# Binding an archaeal nucleotide hydrolase with a minibinder

The target was a putative 2'-deoxynucleoside 5'-phosphate N-hydrolase 1 from Archaea, possibly a single domain of the full protein. The binder was a 66-residue miniprotein.

Target sequence: MRIFFAGSIRGGRSMLPVYIHIVEMLKKQGHEVVSEHVASAGLEKIEARITDEEIFNNDVGFIDECECLVADVTIPSIGVGYEVGYAVSRSKHVLCVYREDAKVSAMVRGNKLVISVSYKNMEELEKMLALHLQSKIK

Starting binder: SPASDAEIRAVFEKLRAAAPKSSRGGRLTMEEIRRIARENGVSISELIDFAMEHPKEGALADIILR

This is the structural model for those sequences.
């Protein structure tokens, strides 16, 4: 399945290992990740080379190409929140994952068009990704 | 079998010792971190879980290069 992954880089680098590992788990499970926002966080020429308009257009273009958006919403982010809402508006499958101790907005957890699940650790996260993305592939 | 906290802490010590020798000014790629962990019998998942549970000791994010 073609997947767009969304995760917050604003909250510093604390979740970066998680985001990189999620993308690797998705690829291991046989998915194509159409955007590598988490990988690009490490070496950005963003400010030097592309405008905010270009970033936005590229982002929504990748979401339009995907079949499913997978977001980690552990860290609150206006950008991730917008990407989730945009994907729903484009009739994409949307899966949000979050650490069990996270405070997650009702705008995500209360949205009946969004599947949201918590995880305790990386093993549980991998199982949740497999479980919730399995039926959308086949 | 799962690695102990002591085994995981030992891997973090090795990562910190390896980081200053990196061409990236004291940071490692995820590939380098995974390799060192594997060589010491610890999975990347165990390192990440430890880092999330022990934010002062498990500064994996400070070691990792993007």
């Amino acid at each position: 399945m073609r997947i767009f992954f969304a995760g917050s880089i604003r909250g510093g680098r604390s979740m970066l290992p998680v985001y990189i590992h999620i993308v690797e788990m998705l690829k291991k499970q046989g998915h194509e990740v159409v955007s590598e926002h988490v990988a690009s966080a490490g070496l950005e020429k963003i400010e030097a080379r592309i405008t905010d308009e270009e970033i936005f257009n590229n982002d929504v273009g990748f979401i339009d190409e995907c079949e499913c958006l997978v977001a980690d919403v552990t860290i609150p982010s206006i950008g991730v929140g917008y990407e989730v809402g945009y994907a729903v508006s484009r009739s994409k499958h949307v899966l949000c994952v979050y650490r069990e101790d996270a405070k997650v907005s009702a705008m995500v957890r209360g949205n009946k068009l969004v599947i949201s699940v918590s995880y305790k650790n990386m093993e549980e996260l991998e199982k949740m990704l497999a479980l919730h993305l399995q039926s959308k592939i086949k | 079998s799962p690695a102990s906290d002591a085994e995981i802490r030992a891997v973090f010590e090795k990562l910190r010792a390896a980081a200053p020798k990196s061409s990236r000014g004291g940071r490692l790629t995820m590939e380098e971190i995974r390799r060192i962990a594997r060589e010491n019998g610890v999975s990347i998942s165990e390192l990440i879980d430890f880092a999330m549970e022990h934010p002062k000791e498990g500064a994996l994010a400070d070691i990792i290069l993007r």

The site centred on a helical stretch of the target running through Arg13, Pro17, Ile20, His21 and Glu24, with Arg99, Asn121 and Met122 alongside. The binder approached it with its second helix, third helix and C-terminal loop. All structures and binding outcomes described here were computed, and none was measured.

## The flanking helices

The binder with Arg34→Trp + Ala61→Ile was predicted to underperform the starting design. Arg34, on the second helix, had formed a salt bridge with the target's Glu24. Ala61, in the loop, had rested against the target's Arg13, Ser14 and Pro17, with a backbone hydrogen bond to Arg13. The mutant could not be placed reliably, so lost charge pairing and crowding both remained possible causes.

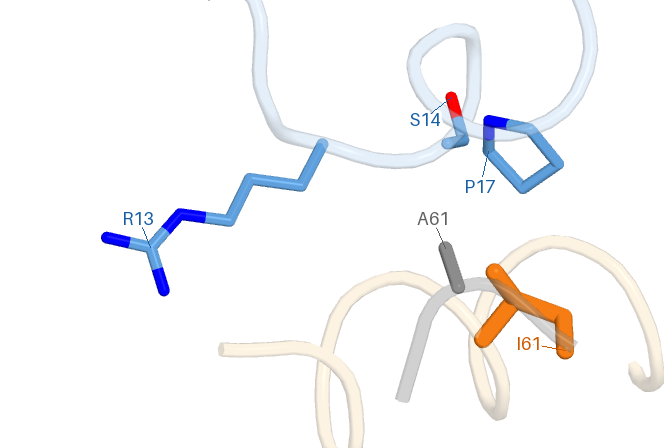
Ala61→Ile beside the target's Arg13, Ser14 and Pro17, with the old side chain gray, the new one orange and target residues blue. Here and below, any dashes link polar atoms that lie close in one sampled model; a bond that most other predictions lack is treated as absent in the text.

In the Arg34→Lys + Met52→Ile variant, predicted recognition of the target was about equal to that of the starting design, which was retained. Lysine preserved the positive charge and the salt bridge to the target's Glu24. On the third helix, Met52 had touched the target's Met15, Val18 and Arg99, whereas the shorter isoleucine reached only Arg99, at no evident net cost.

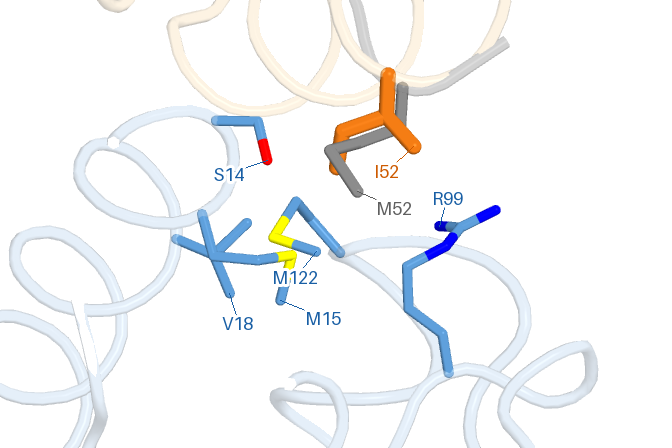
Met52→Ile with the target's Met15, Val18, Arg99 and Met122.

Arg34→Asp + Ile44→Glu seemed to diminish predicted affinity greatly. Aspartate put a negative charge where arginine had paired with the target's Glu24, and glutamate added another on the third helix, where isoleucine had grazed the target's His21. Repulsion was plausible, but no dependable model of the complex emerged to support it.

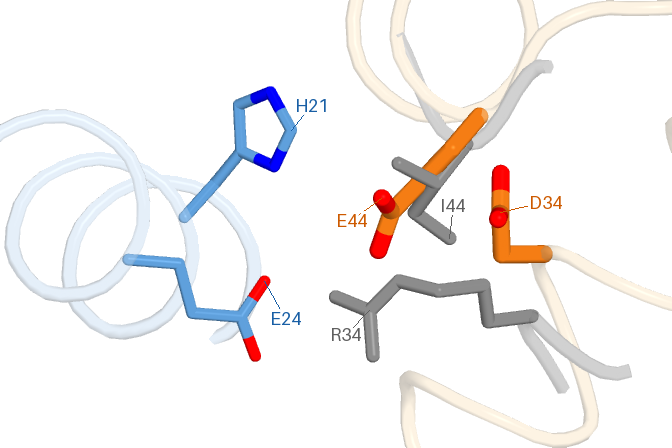
Ile44→Glu and Arg34→Asp with the target's His21 and Glu24.

## The C-terminal loop and its neighbours

The binder with Ala51→Asp + Arg66→Gln was predicted to outbind the starting design, and became the best design so far. Position 51, on the third helix, made no lasting target contact in either form. The terminal Arg66 had only skimmed the target near Arg13, while neutral glutamine hydrogen-bonded to that residue's backbone. The binder's Met52 also gained contact with the target's Met122. Neither mutation could be credited alone.

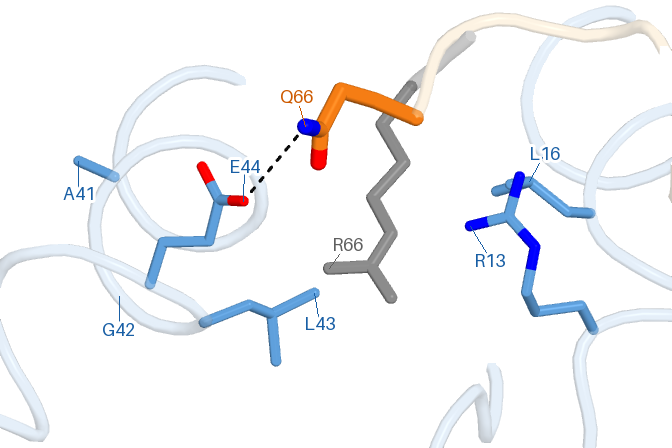
Arg66→Gln with the target's Arg13, Leu16 and Ala41 to Glu44.

In the Met30→Tyr + Gln66→Arg variant, modelled recognition was improved over the best design so far, and both mutations were carried forward. Met30, on the second helix, had lain against the target's Pro17 and Ile20. Tyrosine spread across Ile20, His21 and Glu24 and hydrogen-bonded to His21, combining a broad ring with a polar tip on a partly polar surface. Restoring Arg66 gave up the backbone bond to the target's Arg13, so tyrosine was the likelier source of the gain.

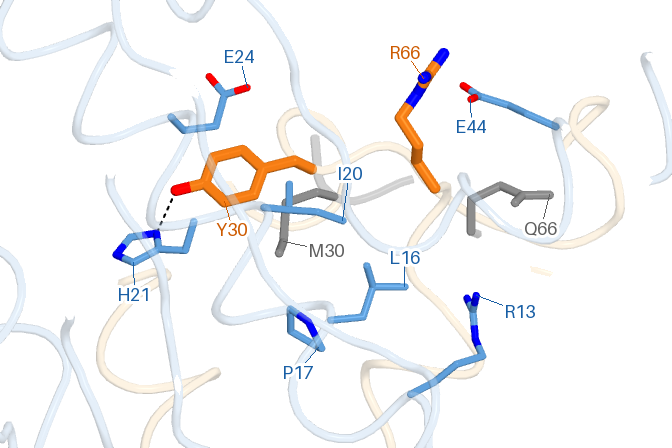
Gln66→Arg and Met30→Tyr with the target's Arg13, Pro17, Ile20, His21 and Glu24.

Glu31→Tyr + Ile64→Tyr appeared to lower predicted affinity and was not kept. On the second helix, Tyr31 replaced a like-charge approach to the target's Glu24 with packing and a hydrogen bond. In the loop, however, Ile64 had covered the target's Leu16, Pro17 and Ile20, and tyrosine held none of them steadily. Losing this hydrophobic cover probably outweighed any benefit at position 31.

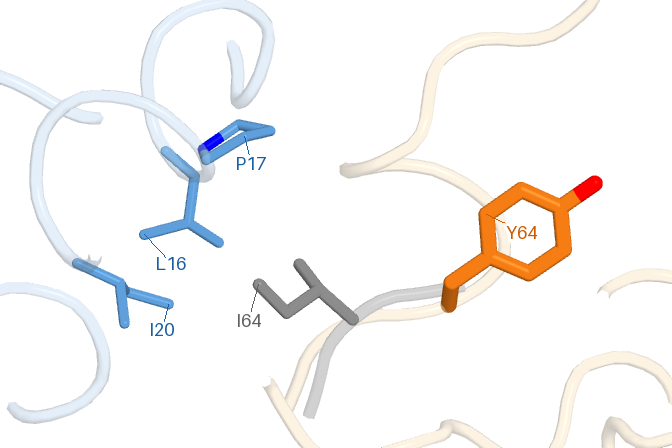
Ile64→Tyr with the target's Leu16, Pro17 and Ile20.

The binder with Ile44→Tyr + Leu60→Phe was predicted to fall far below the best design so far. Tyr44 pressed on the target's His21, which isoleucine had only brushed, and hydrogen-bonded to the backbone of Pro17. Phe60, in the loop, met Pro17 as leucine had. Meanwhile the binder's Tyr30 lost its hold on His21, suggesting that the two tyrosines competed for it.

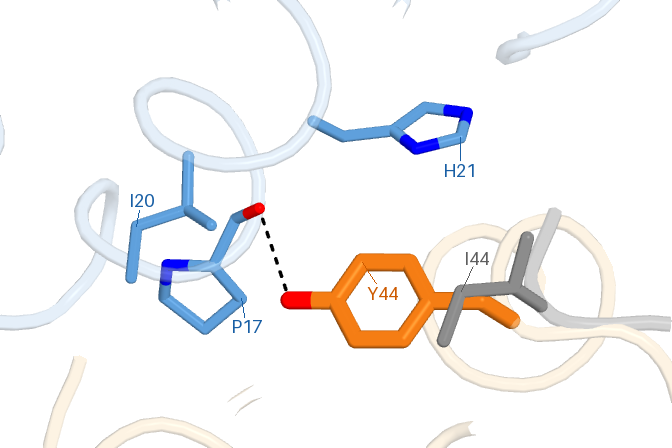
Ile44→Tyr with the target's Pro17, Ile20 and His21.

In the Gly58→Ser variant, computed recognition was better than in the best design so far, and the mutation was adopted. Neither residue at this loop position touched the target consistently, so contacts did not explain the gain. Serine is less flexible than glycine and may have steadied the loop carrying Leu60 and Ile64.

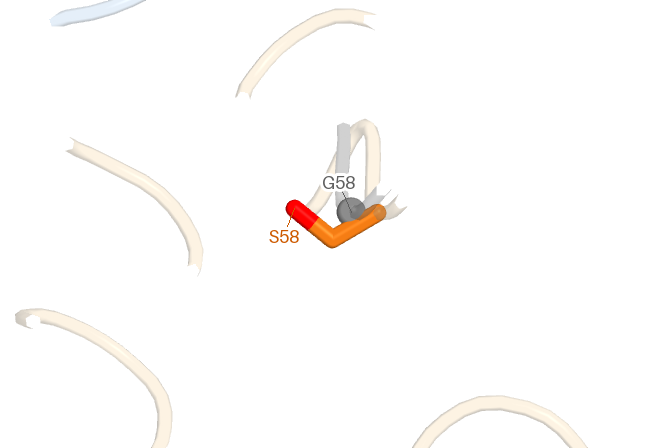
Gly58→Ser, with no target residue near enough to be drawn.

Leu60→Phe + Leu65→Phe seemed to weaken predicted binding and was set aside. Phe60 again met the target's Pro17, and Phe65 lay against Arg13 and Leu16 where leucine had only grazed Ile20. Yet the binder's Ala61 lost its packing against Arg13 and Pro17, as though the larger rings had displaced the loop.

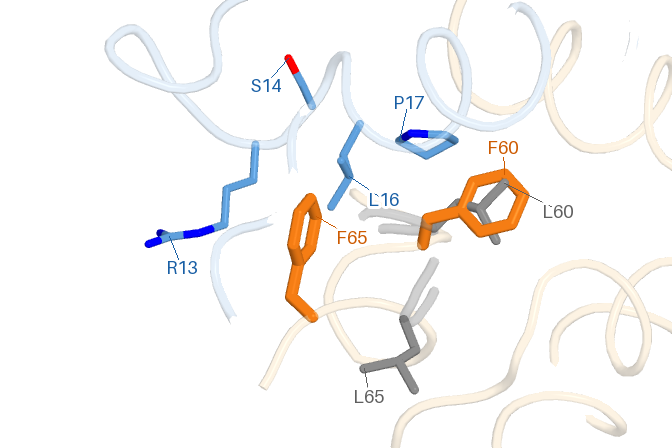
Leu65→Phe and Leu60→Phe with the target's Arg13, Ser14, Leu16 and Pro17, the old binder superimposed on the new pose.

## Contacts around the target's His21, Met122 and Pro17

The binder with Ser45→Val + Met52→Ile was expected to bind far more weakly than the best design so far. On the third helix, Ser45 had lightly touched the target's His21 and Met122, and valine packed against Met122. Ile52 kept the target's Val18 and Arg99 but lost Met122. The earlier tolerance of Ile52 cast suspicion on valine, although Met52 had not then been touching Met122. Both replacements also branch near the backbone, which helices tend to disfavor.

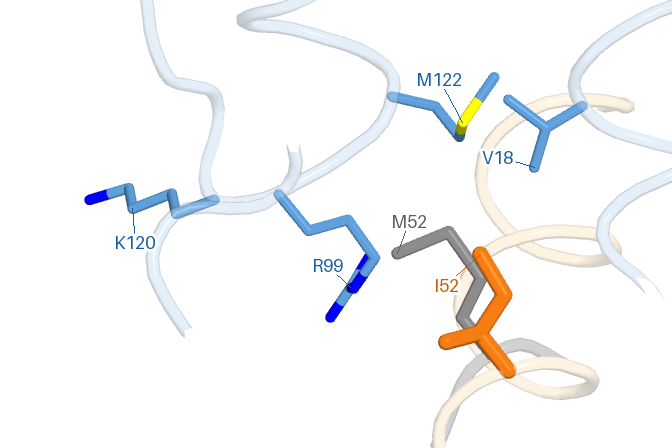
Met52→Ile with the target's Val18, Arg99, Lys120 and Met122.

In the Tyr30→Phe variant, predicted recognition was poorer than in the best design so far. The ring still covered the target's Ile20, His21 and Glu24, but the hydrogen bond to His21 disappeared. New contacts from the binder's Arg34 and Ser45 did not compensate. Because only a hydroxyl had been removed, this mutant argued directly for that group's value.

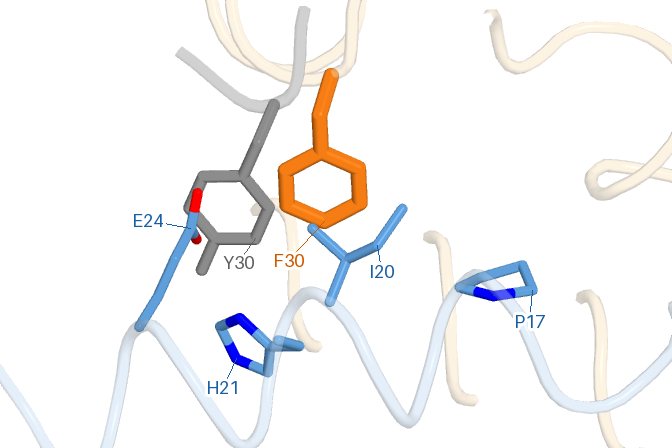
Tyr30→Phe with the target's Pro17, Ile20, His21 and Glu24.

Asp49→Asn seemed to leave predicted affinity intact and was not adopted. Asp49, on the third helix, had packed against the target's Asn121 and Met122 and hydrogen-bonded to the Met122 backbone. Asparagine preserved all of this and added a bond to the target's Glu123. The negative charge therefore appeared dispensable.

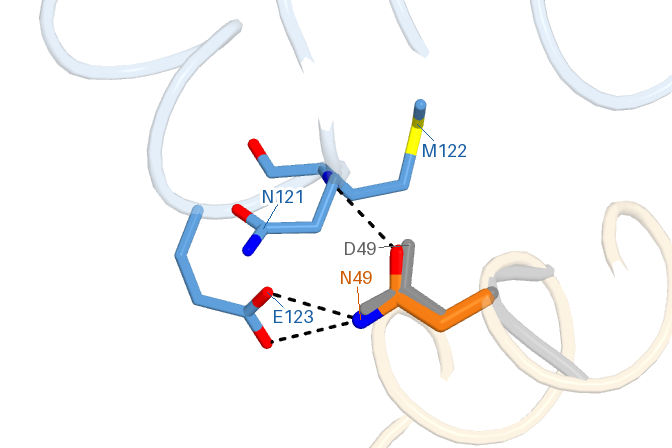
Asp49→Asn with the target's Asn121, Met122 and Glu123.

The binder with Leu60→Gln was predicted to underperform the best design so far by a wide margin. Leucine had sat against the target's Pro17, whose nonpolar ring offers an amide little, and glutamine found no stable partner. The binder's Ala61 also lost the target's Arg13 and Pro17, and Ile64 lost Ile20, implying that Leu60 helped seat the whole loop.

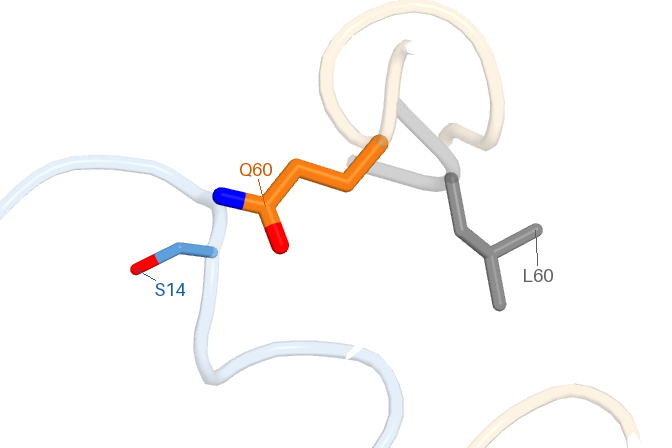
Leu60→Gln with the target's Ser14, the old binder superimposed on the new pose.

In the Asp49→Ile variant, modelled recognition was much poorer than in the best design so far. Isoleucine still touched the target's Asn121 but lost both the packing and the backbone hydrogen bond at Met122. Together with the asparagine result, this suggested a need for a compact polar group able to satisfy that backbone.

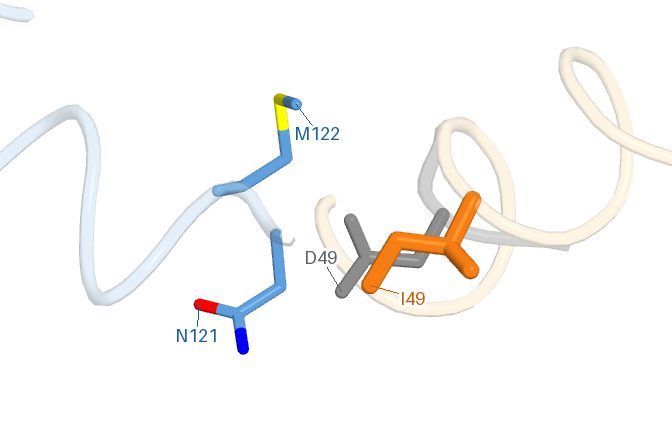
Asp49→Ile with the target's Asn121 and Met122.

Tyr30→Lys + Asp51→Thr appeared to reduce predicted affinity sharply. Lysine formed a salt bridge with the target's Glu24 but abandoned Ile20 and His21, while position 51 remained peripheral. The binder's Leu60 also slipped off the target's Pro17. An exposed charge pair was probably a poor exchange for the ring, though threonine may have contributed.

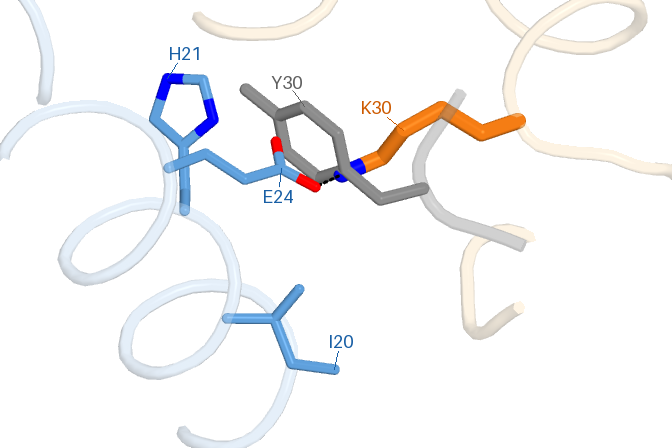
Tyr30→Lys with the target's Ile20, His21 and Glu24.

The binder with Tyr30→Asn was predicted to bind much less well than the best design so far. Asparagine kept only the target's Ile20, losing His21 and Glu24. The drop exceeded that with phenylalanine, suggesting that the ring's reach and surface mattered in addition to the hydroxyl.

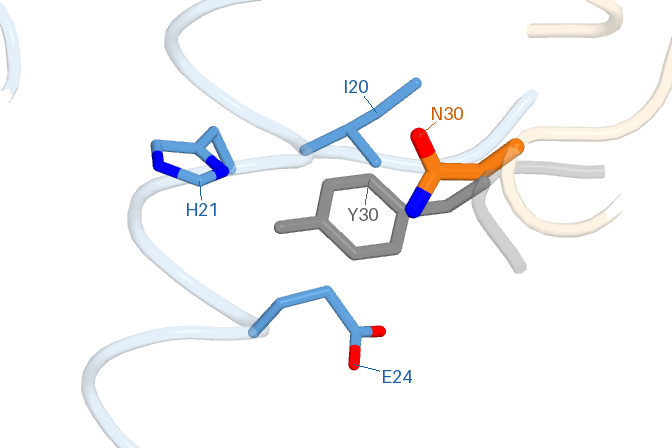
Tyr30→Asn with the target's Ile20, His21 and Glu24.

In the Arg34→Glu + Asp49→Asn variant, computed recognition roughly matched that of the best design so far, which stayed in place. Asn49 repeated its earlier contacts. Arg34 no longer had a steady partner in this background, and glutamate paired with the target's Lys28. Position 34 could thus apparently carry either charge here, which cautioned against blaming Asp34 alone for the earlier loss.

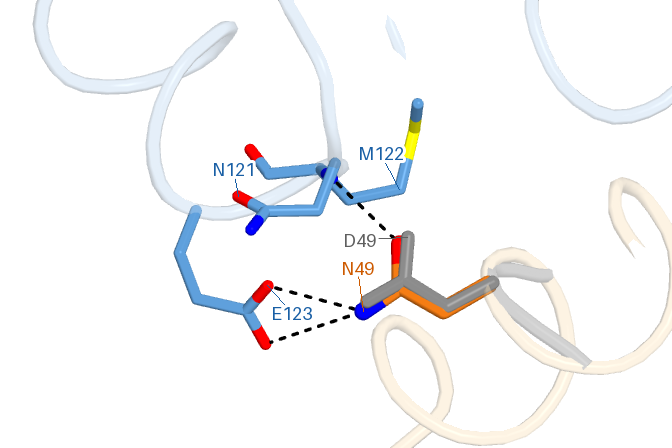
Asp49→Asn with the target's Asn121, Met122 and Glu123.

Ile64→Glu seemed to diminish predicted affinity severely. Glutamate still touched the target's Ile20 but left Leu16 and Pro17. A carboxylate is costly to bury against such nonpolar side chains, and, like tyrosine before it, it failed to reproduce the fit of isoleucine.

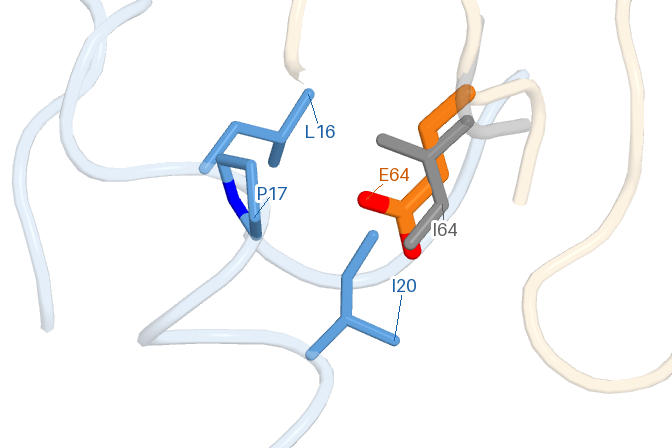
Ile64→Glu with the target's Leu16, Pro17 and Ile20.

## What the target asks of a binder

The best design overall carried Met30→Tyr + Ala51→Asp + Gly58→Ser, with Arg66 restored. It was predicted to bind far better than the starting design, through a confidently modelled interface.

Final binder: SPASDAEIRAVFEKLRAAAPKSSRGGRLTYEEIRRIARENGVSISELIDFDMEHPKESALADIILR

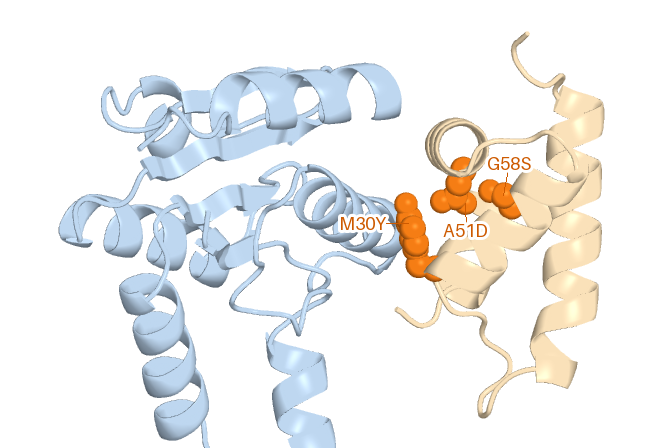
The final complex, with the target pale blue, the binder pale orange and side chains that differ from the start as orange spheres.

The predictions favored aliphatic cover for the target's Leu16, Pro17 and Ile20, supplied by the binder's Leu60 and Ile64 with a small Ala61 between them. They favored tyrosine at position 30, lying across the target's Ile20, His21 and Glu24 and bonding to His21. At position 49, either aspartate or asparagine served to engage the backbone of the target's Met122. The binder's Ile48, never varied, and Met52 completed the packing around that methionine. Ser58 helped without steady target contact, whereas position 34 tolerated charge reversal.

The predictions disfavored glutamine at position 60, glutamate at 64, isoleucine at 49 and every replacement tried for Tyr30. Added bulk in the loop or at position 44 also fared poorly, although it was tested only in paired mutations. New contacts at the edge of the site generally did not repay the loss of central ones.